An arginine stands out on one helix of our target, a response regulator from Actinomycetes, bringing a positive charge to a patch of isoleucine, leucine and alanine. Our binder is a nanobody modelled against that patch. Every structure and binding effect we discuss is computed, and none has been measured.

The target: MARVVVADNDPDALDLLLMDLRLEGHEVHGAPDAARAQLMIEALDPHVAVLDHRMPPGEDGLSLAERLVREHLDLRVLLYTNYQGIDLRLRAAAIDVPLLVKGNLRALRAAVIAP

The starting nanobody: DVQLVESGGGLVQPGGSLRLSCAASGFLSSLEAMGWFRQAPGKEREFIGAIELRGGSIYYAVSEKGRFTISRDNSKNTLYLQMNSLRPEDTAVYYCAAEGLYKDDSPVTQPIYWGQGTLVTVSS

A model of the two together, with the target as the first chain:
């Protein structure tokens, strides 16, 4: 069981993640954008953050991930997104943040509980 | 193992141009992408752009559109960064990076390799 913050500006995608991870036994909190996600992370001190990348309007998930990794050393940050370009892959690898393809819930569940 | 060595940094006047090189050596068959980052004093490391080694597609950070050009020479395993219309704000250590898919099929991490960096100073 982990405390998880999920950020996704697509309400259907967000609802699916909340339901799936709660069924896996996690405490899950959803945010519709990066600003709300950061406020939740600061307030809740979660174990894991799961971030969509393209969340217009506002800050994208990679930029938030870069800041979170620097400011929250014990927080595990995951990107979970349809966008899989090599620019995002290289940038995510540069900060040791796993990049998962949206829709692959099996990989996401495994990444949330990884040591 | 992969080694990356940057070169070509130095002092340049505002409005000037500079070409950086990144020579790659070692176990290169595992690499999928190479790219450039920079870090200015007191600032966070910033992505500039990247090239897909197999397909040749090139991606640039939005902030660097139009002034910087990435290219490579496959015969010498060298990545280039052509920088034009340089400004004092471009003063930074420039790093070459490479991403590989070598052995760990885990969805959590991918290996990344870094060069030592080359300093670019833009001042009058």
């Amino acid at each position: 069981m982990a405390r998880v913050v999920v950020a996704d500006n697509d309400p259907d995608a967000l609802d699916l993640l909340l339901m799936d991870l709660r069924l896996e036994g996690h405490e899950v909190h959803g945010a519709p954008d990066a600003a709300r996600a950061q406020l939740m992370i600061e307030a809740l001190d979660p174990h894991v953050a799961v971030l969509d990348h393209r969340m217009p309007p506002g800050e994208d998930g990679l930029s938030l991930a870069e800041r979170l990794v620097r400011e929250h050393l014990d927080l595990r940050v995951l990107l979970y997104t349809n966008y899989q370009g090599i620019d995002l892959r290289l940038r995510a690898a540069a900060i040791d943040v796993p990049l998962l393809v949206k829709g692959n819930l099996r990989a996401l569940r495994a990444a949330v509980i990884a040591p | 193992d992969v080694q990356l060595v940057e070169s070509g940094g130095g002092l340049v006047q505002p409005g000037g141009s500079l070409r950086l090189s990144c020579a790659a050596s070692g176990f290169l068959s595992s690499l999928e992408a190479m790219g450039w980052f920079r870090q200015a004093p007191g600032k966070e490391r910033e992505f500039i752009g990247a090239i897909e080694l197999r397909g040749g597609s090139i991606y640039y950070a939005v902030s660097e559109k139009g002034r910087f050009t990435i290219s490579r020479d496959n015969s010498k395993n060298t990545l280039y960064l052509q920088m034009n219309s340089l400004r004092p704000e471009d003063t930074a250590v420039y790093y070459c990076a490479a991403e590989g898919l070598y052995k760990d099929d885990s969805p959590v991490t991918q290996p990344i390799y870094w060069g030592q960096g080359t300093l670019v100073t833009v001042s009058s």

Numbering runs sequentially along each chain, without an antibody scheme. The arginine is target R89, and it forms salt bridges with binder E32 in CDR1 and E99 in CDR3. Binder A33, E52 and Y59 gather around target I86, while binder F37, I112 and W114 cover target L90, A93 and A94 between them. Each mutant is built on and compared with the best design so far, which we call the baseline.

Q: Suppose someone swaps in I112→N. Is that an upgrade for binding?

A: No, it is a predicted downgrade. In CDR3, the isoleucine rests against target A93 and A94, and with asparagine the nanobody cannot be placed reliably. Alanine methyl groups offer an amide no hydrogen bonds, so the likely cost is a lost hydrophobic fit. We keep the starting design.

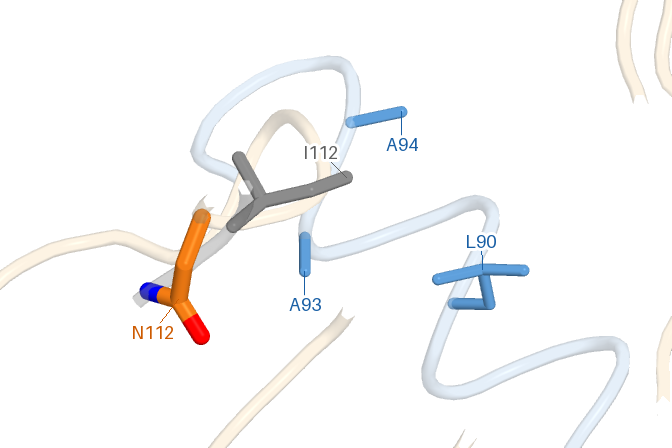
I112→N laid onto the baseline pose, with the old side chain in gray, the new one in orange, and target L90, A93 and A94 in blue. Here and below, any dashes link polar atoms that lie close in one sampled model; the text counts only contacts that most of the models share.

Q: If we swap in V108→W + T109→L + Q110→W, does the binder hold on any differently?

A: Not really; the predicted hold is about the same. In CDR3, V108 meets only target P98, whereas tryptophan also reaches target L100, A107, A110 and A111. Binder position 109 goes from grazing target D96 to lying against P98, and position 110 stays at the fringe, near target R89 and A93. Covering more surface evidently need not help, and the baseline stands.

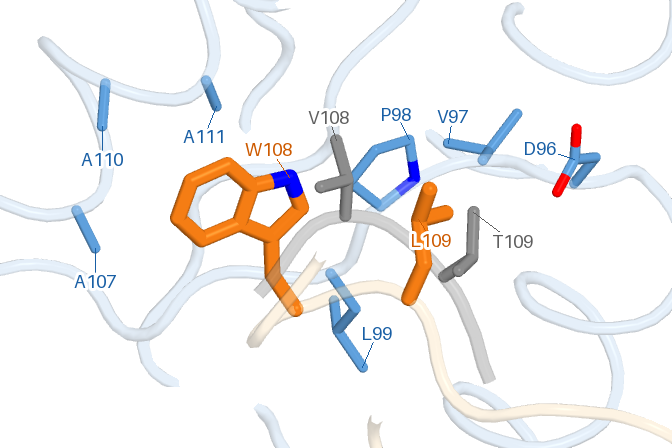
V108→W and T109→L beside the target's D96 to L99 stretch, A107, A110 and A111.

Q: Is G35→I + A50→L + I51→L predicted to strengthen or weaken binding?

A: It is predicted to weaken it. G35 in CDR1 lightly brushes target L90, I51 in CDR2 brushes target I86, and its neighbor A50 skims both. The mutant has no dependable bound arrangement. Enlarging the two small residues may crowd this face, but we cannot separate three simultaneous changes.

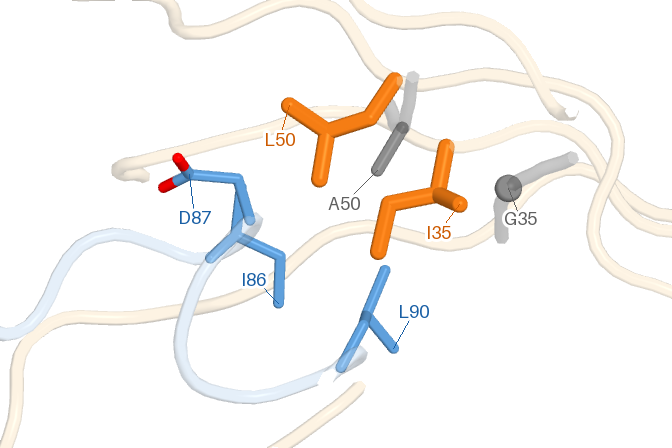
A50→L and G35→I with target I86, D87 and L90.

Q: Would E32→Y help or hurt the interaction with the target?

A: It would hurt, by prediction. The CDR1 glutamate pairs with target R89, and with tyrosine the complex becomes uncertain. The cause could be the missing negative charge, the bulk of the ring, or both. Glutamate stays.

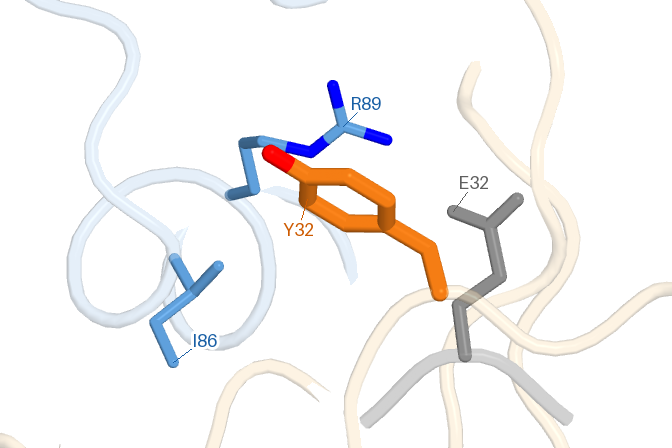
E32→Y with target I86 and R89.

Q: Would A50→L alone hurt the binder's grip?

A: Yes, the modelled grip weakens. Alanine only just reaches target I86 and L90, and leucine leaves the nanobody without a convincing placement. A larger hydrophobic group sounds well suited to those neighbors, so we may infer that room is the problem. This change is harmful by itself, though that does not clear its earlier companions.

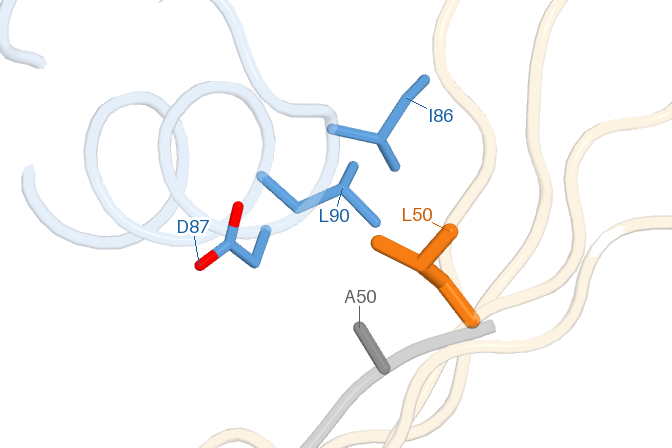
A50→L with target I86, D87 and L90.

Q: In which direction does A98→I push binding?

A: Nowhere much; predicted binding stays put. At the base of CDR3, alanine and isoleucine alike make only glancing contact with target L90. The extra carbons seem to be tolerated without adding useful packing, and we keep alanine.

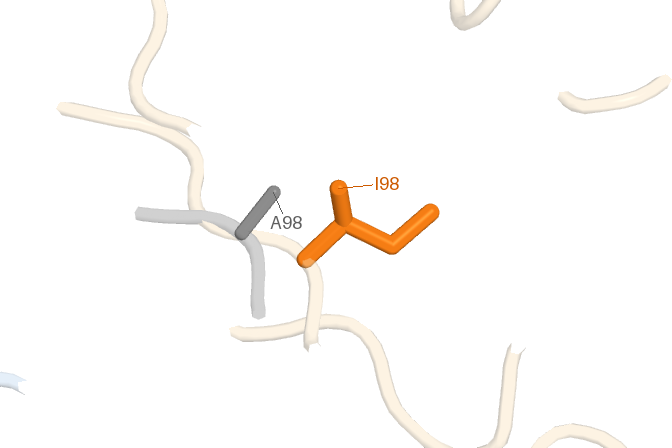
A98→I, with no target residue near enough to be drawn.

Q: Suppose we bring in A33→Y + E99→L + I112→F. Is that an upgrade?

A: No, it is computed to be a downgrade. Binder A33 sits against target I86, binder E99 packs and pairs with target R89, and binder I112 covers target A93 and A94. After the changes, no trustworthy complex emerges. Leucine cannot form a salt bridge, and either ring could be too large, but the blame cannot be assigned to one change.

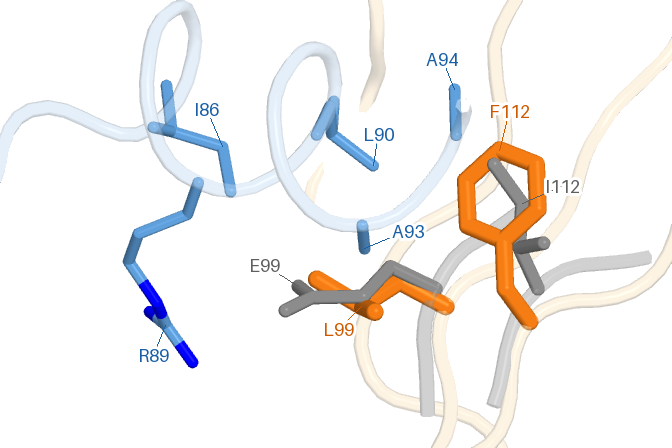
I112→F and E99→L with target I86, R89, L90, A93 and A94.

Q: With A50→F, does the binder hold onto the target any differently?

A: Yes, it is expected to lose hold. Alanine's light touch on target I86 and L90 gives way to an unsettled complex. Phenylalanine and leucine now agree, which suggests that this CDR2 site has little space for bulk, aromatic or aliphatic.

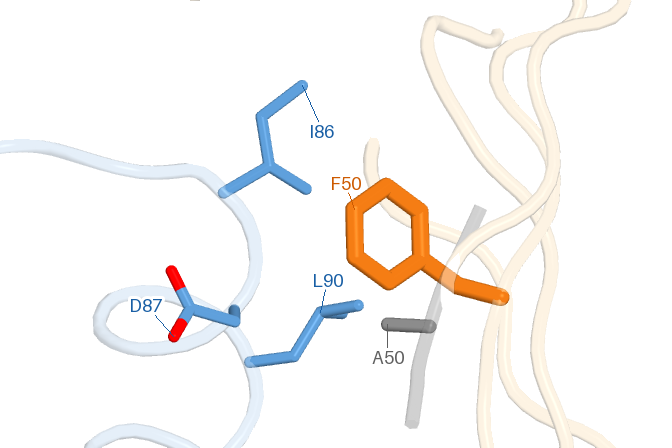
A50→F with target I86, D87 and L90.

Q: Is A50→V + I51→V + P107→V predicted to strengthen or weaken binding?

A: The prediction is weaker binding. The two CDR2 residues originally skim the target helix around I86, and P107 in CDR3 skims target P98 and L100. The mutant finds no clear seat. Even valine may be too large at position 50, or the loop may miss proline's stiffness; this combination cannot tell us. The starting design is still our baseline.

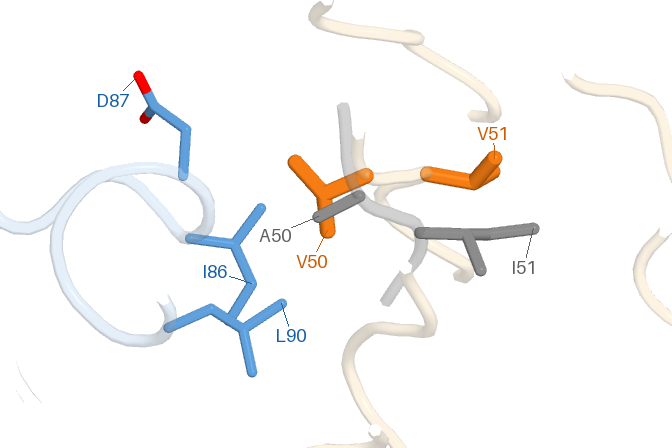
A50→V and I51→V with target I86, D87 and L90.

Q: Would V108→H help or hurt the interaction?

A: It is predicted to help. Valine lies against target P98, yet histidine has no consistent partner, and the salt bridge from binder E32 to target R89 disappears too. These contacts do not explain the gain. They do suggest that this bridge is dispensable, so E32→Y may suffer from more than lost charge. H108 joins the baseline.

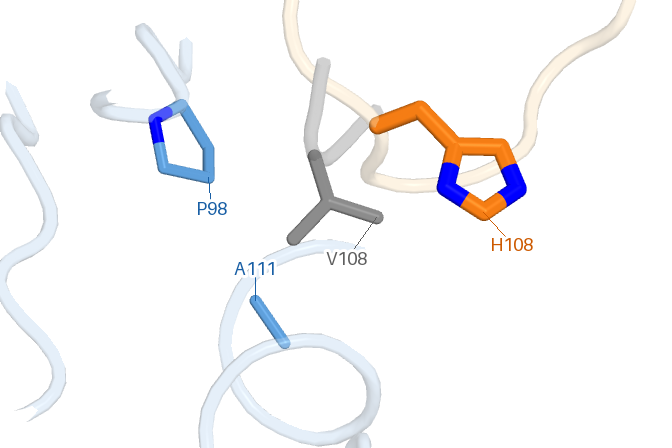
V108→H with target P98 and A111.

Q: Would E32→I + G35→A + I112→M hurt the binder's grip?

A: Yes, predicted binding falls sharply. In this baseline, binder E32 and G35 only graze target R89 and L90 respectively, while binder I112 nestles against target L90, A93 and A94. The mutant cannot be positioned with any assurance. Flexible methionine may fit less snugly than branched isoleucine, but either CDR1 change could also be responsible.

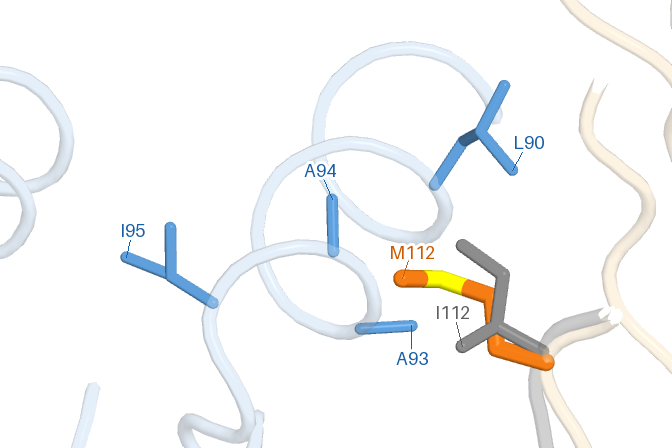
I112→M laid onto the baseline pose, with target L90, A93, A94 and I95.

Q: In which direction does Y59→F push binding?

A: Neither way; computed binding is about level. The CDR2 tyrosine leans on target I86 and D87, and phenylalanine keeps the contact with D87. The hydroxyl appears to matter little, but the baseline retains tyrosine.

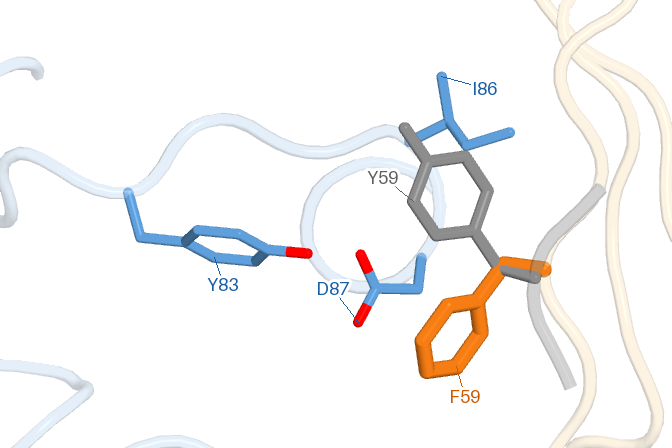
Y59→F with target Y83, I86 and D87.

Q: Suppose someone swaps in T109→P. Is that an upgrade?

A: Yes, a predicted upgrade. In the current baseline, this CDR3 threonine lies along target D96, V97 and P98 and hydrogen bonds to D96. Proline gives up the hydrogen bond and keeps the packing. Its ring restricts the backbone, so it plausibly holds the loop in a shape that suits this stretch of the target. We carry P109 forward with H108.

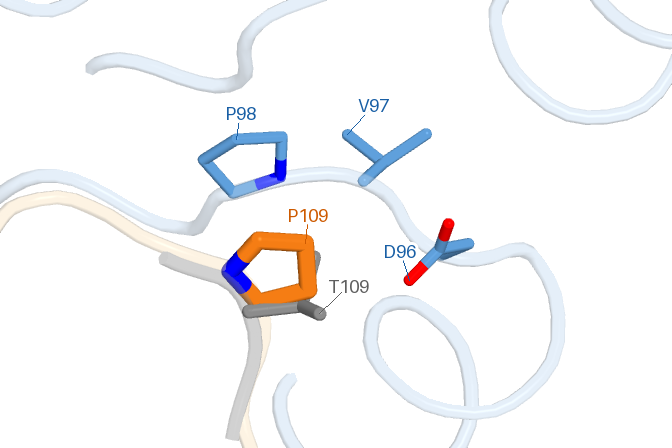
T109→P with target D96, V97 and P98.

Q: If we swap in E52→L + P107→I + H108→M, does the binder hold on any differently?

A: Yes, its modelled hold is far poorer. E52 in CDR2 contacts target I86, binder P107 now rests on target A107 and A111, and binder H108 just reaches target P98. The changes leave no credible bound position. All three newcomers are hydrophobic, as are those target residues, so matching that property is apparently not enough. A disturbed loop shape is one possibility, though no change is isolated.

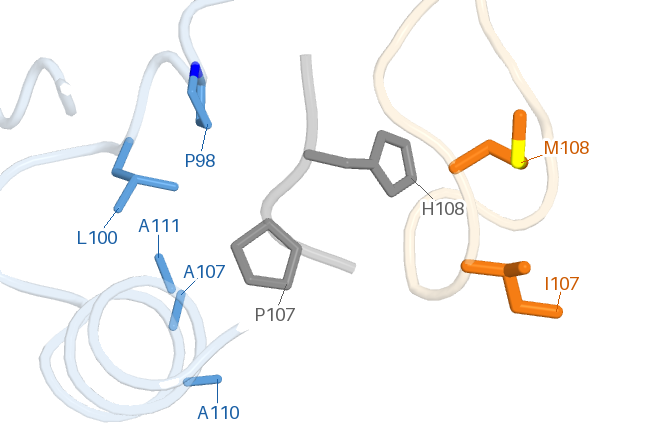
P107→I and H108→M laid onto the baseline pose, with target P98, L100, A107, A110 and A111.

Q: Is G35→I alone predicted to strengthen or weaken binding?

A: It is predicted to weaken it greatly. Glycine sits just within reach of target L90. With isoleucine, the nanobody adopts a different pose, in which the new side chain has no lasting target contact. The absence of a side chain here probably leaves room that the original arrangement needs. Glycine stays.

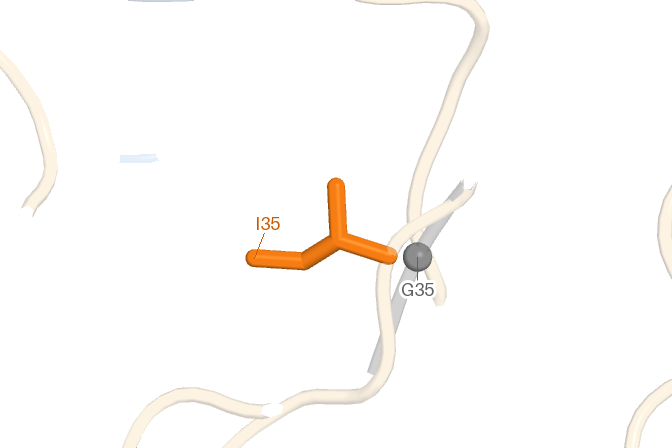
G35→I with the baseline binder laid onto the mutant's pose, and no target residue near enough to be drawn.

Q: Would I58→T + L101→P + D104→E help or hurt the interaction?

A: It would help, by prediction. Position 58 in CDR2 and position 101 in CDR3 have no regular target partner before or after. Binder D104 has none either, but the longer glutamate reaches target V101. Nearby, binder Y102 gains a hydrogen bond to target Q84 and packing against target R89, and binder D105 gains a hydrogen bond to the backbone of target V101. CDR3 may be settling into a more useful shape, though no single change can take the credit. All three are kept.

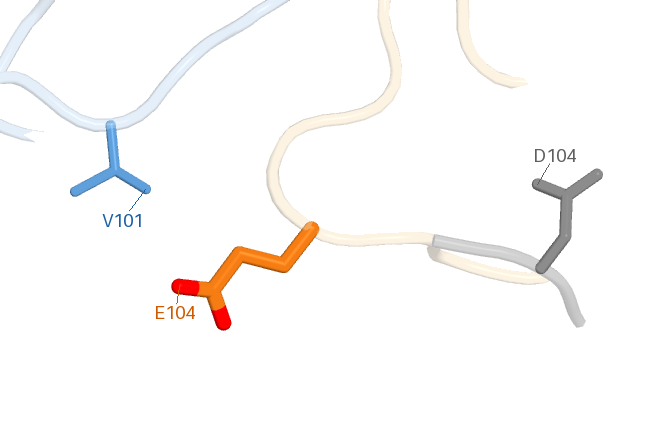
D104→E beside target V101, with the baseline binder laid onto the mutant's pose.

That mutant is the best design overall, carrying I58→T + L101→P + D104→E + V108→H + T109→P. Its predicted binding is far better than the start's, with moderate confidence in the modelled interface.

The final nanobody: DVQLVESGGGLVQPGGSLRLSCAASGFLSSLEAMGWFRQAPGKEREFIGAIELRGGSTYYAVSEKGRFTISRDNSKNTLYLQMNSLRPEDTAVYYCAAEGPYKEDSPHPQPIYWGQGTLVTVSS

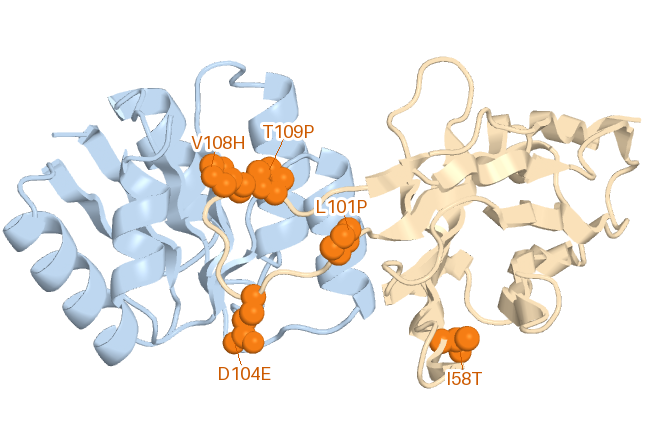
The whole final complex, with the target in pale blue, the binder in pale orange, and side chains that differ from the start as orange spheres.

So what does this target want from a binder? The predictions favor hydrophobic cover for target L90, A93 and A94, supplied by binder I112 and the framework rings F37 and W114. Binder A33, E52 and Y59 surround target I86, with phenylalanine serving about as well at 59. Acidic side chains meet the arginines, binder E99 with target R89 and binder E44 with target R70. Binder F47 lies against target D87 and R91, and binder R45 hydrogen bonds to the backbone of target A94. Most of these positions are never changed alone, so their roles rest on the modelled contacts.

Along CDR3, the predictions favor histidine at 108, proline at 109 against target D96 to P98, and a loop that brings binder Y102 to target Q84, binder E104 and D105 to target V101, and binder P107 to target R76 and A111. They disfavor asparagine at binder position 112, tyrosine at 32, and bulk at 35 or 50, where glycine and alanine appear to leave the target helix the room it needs.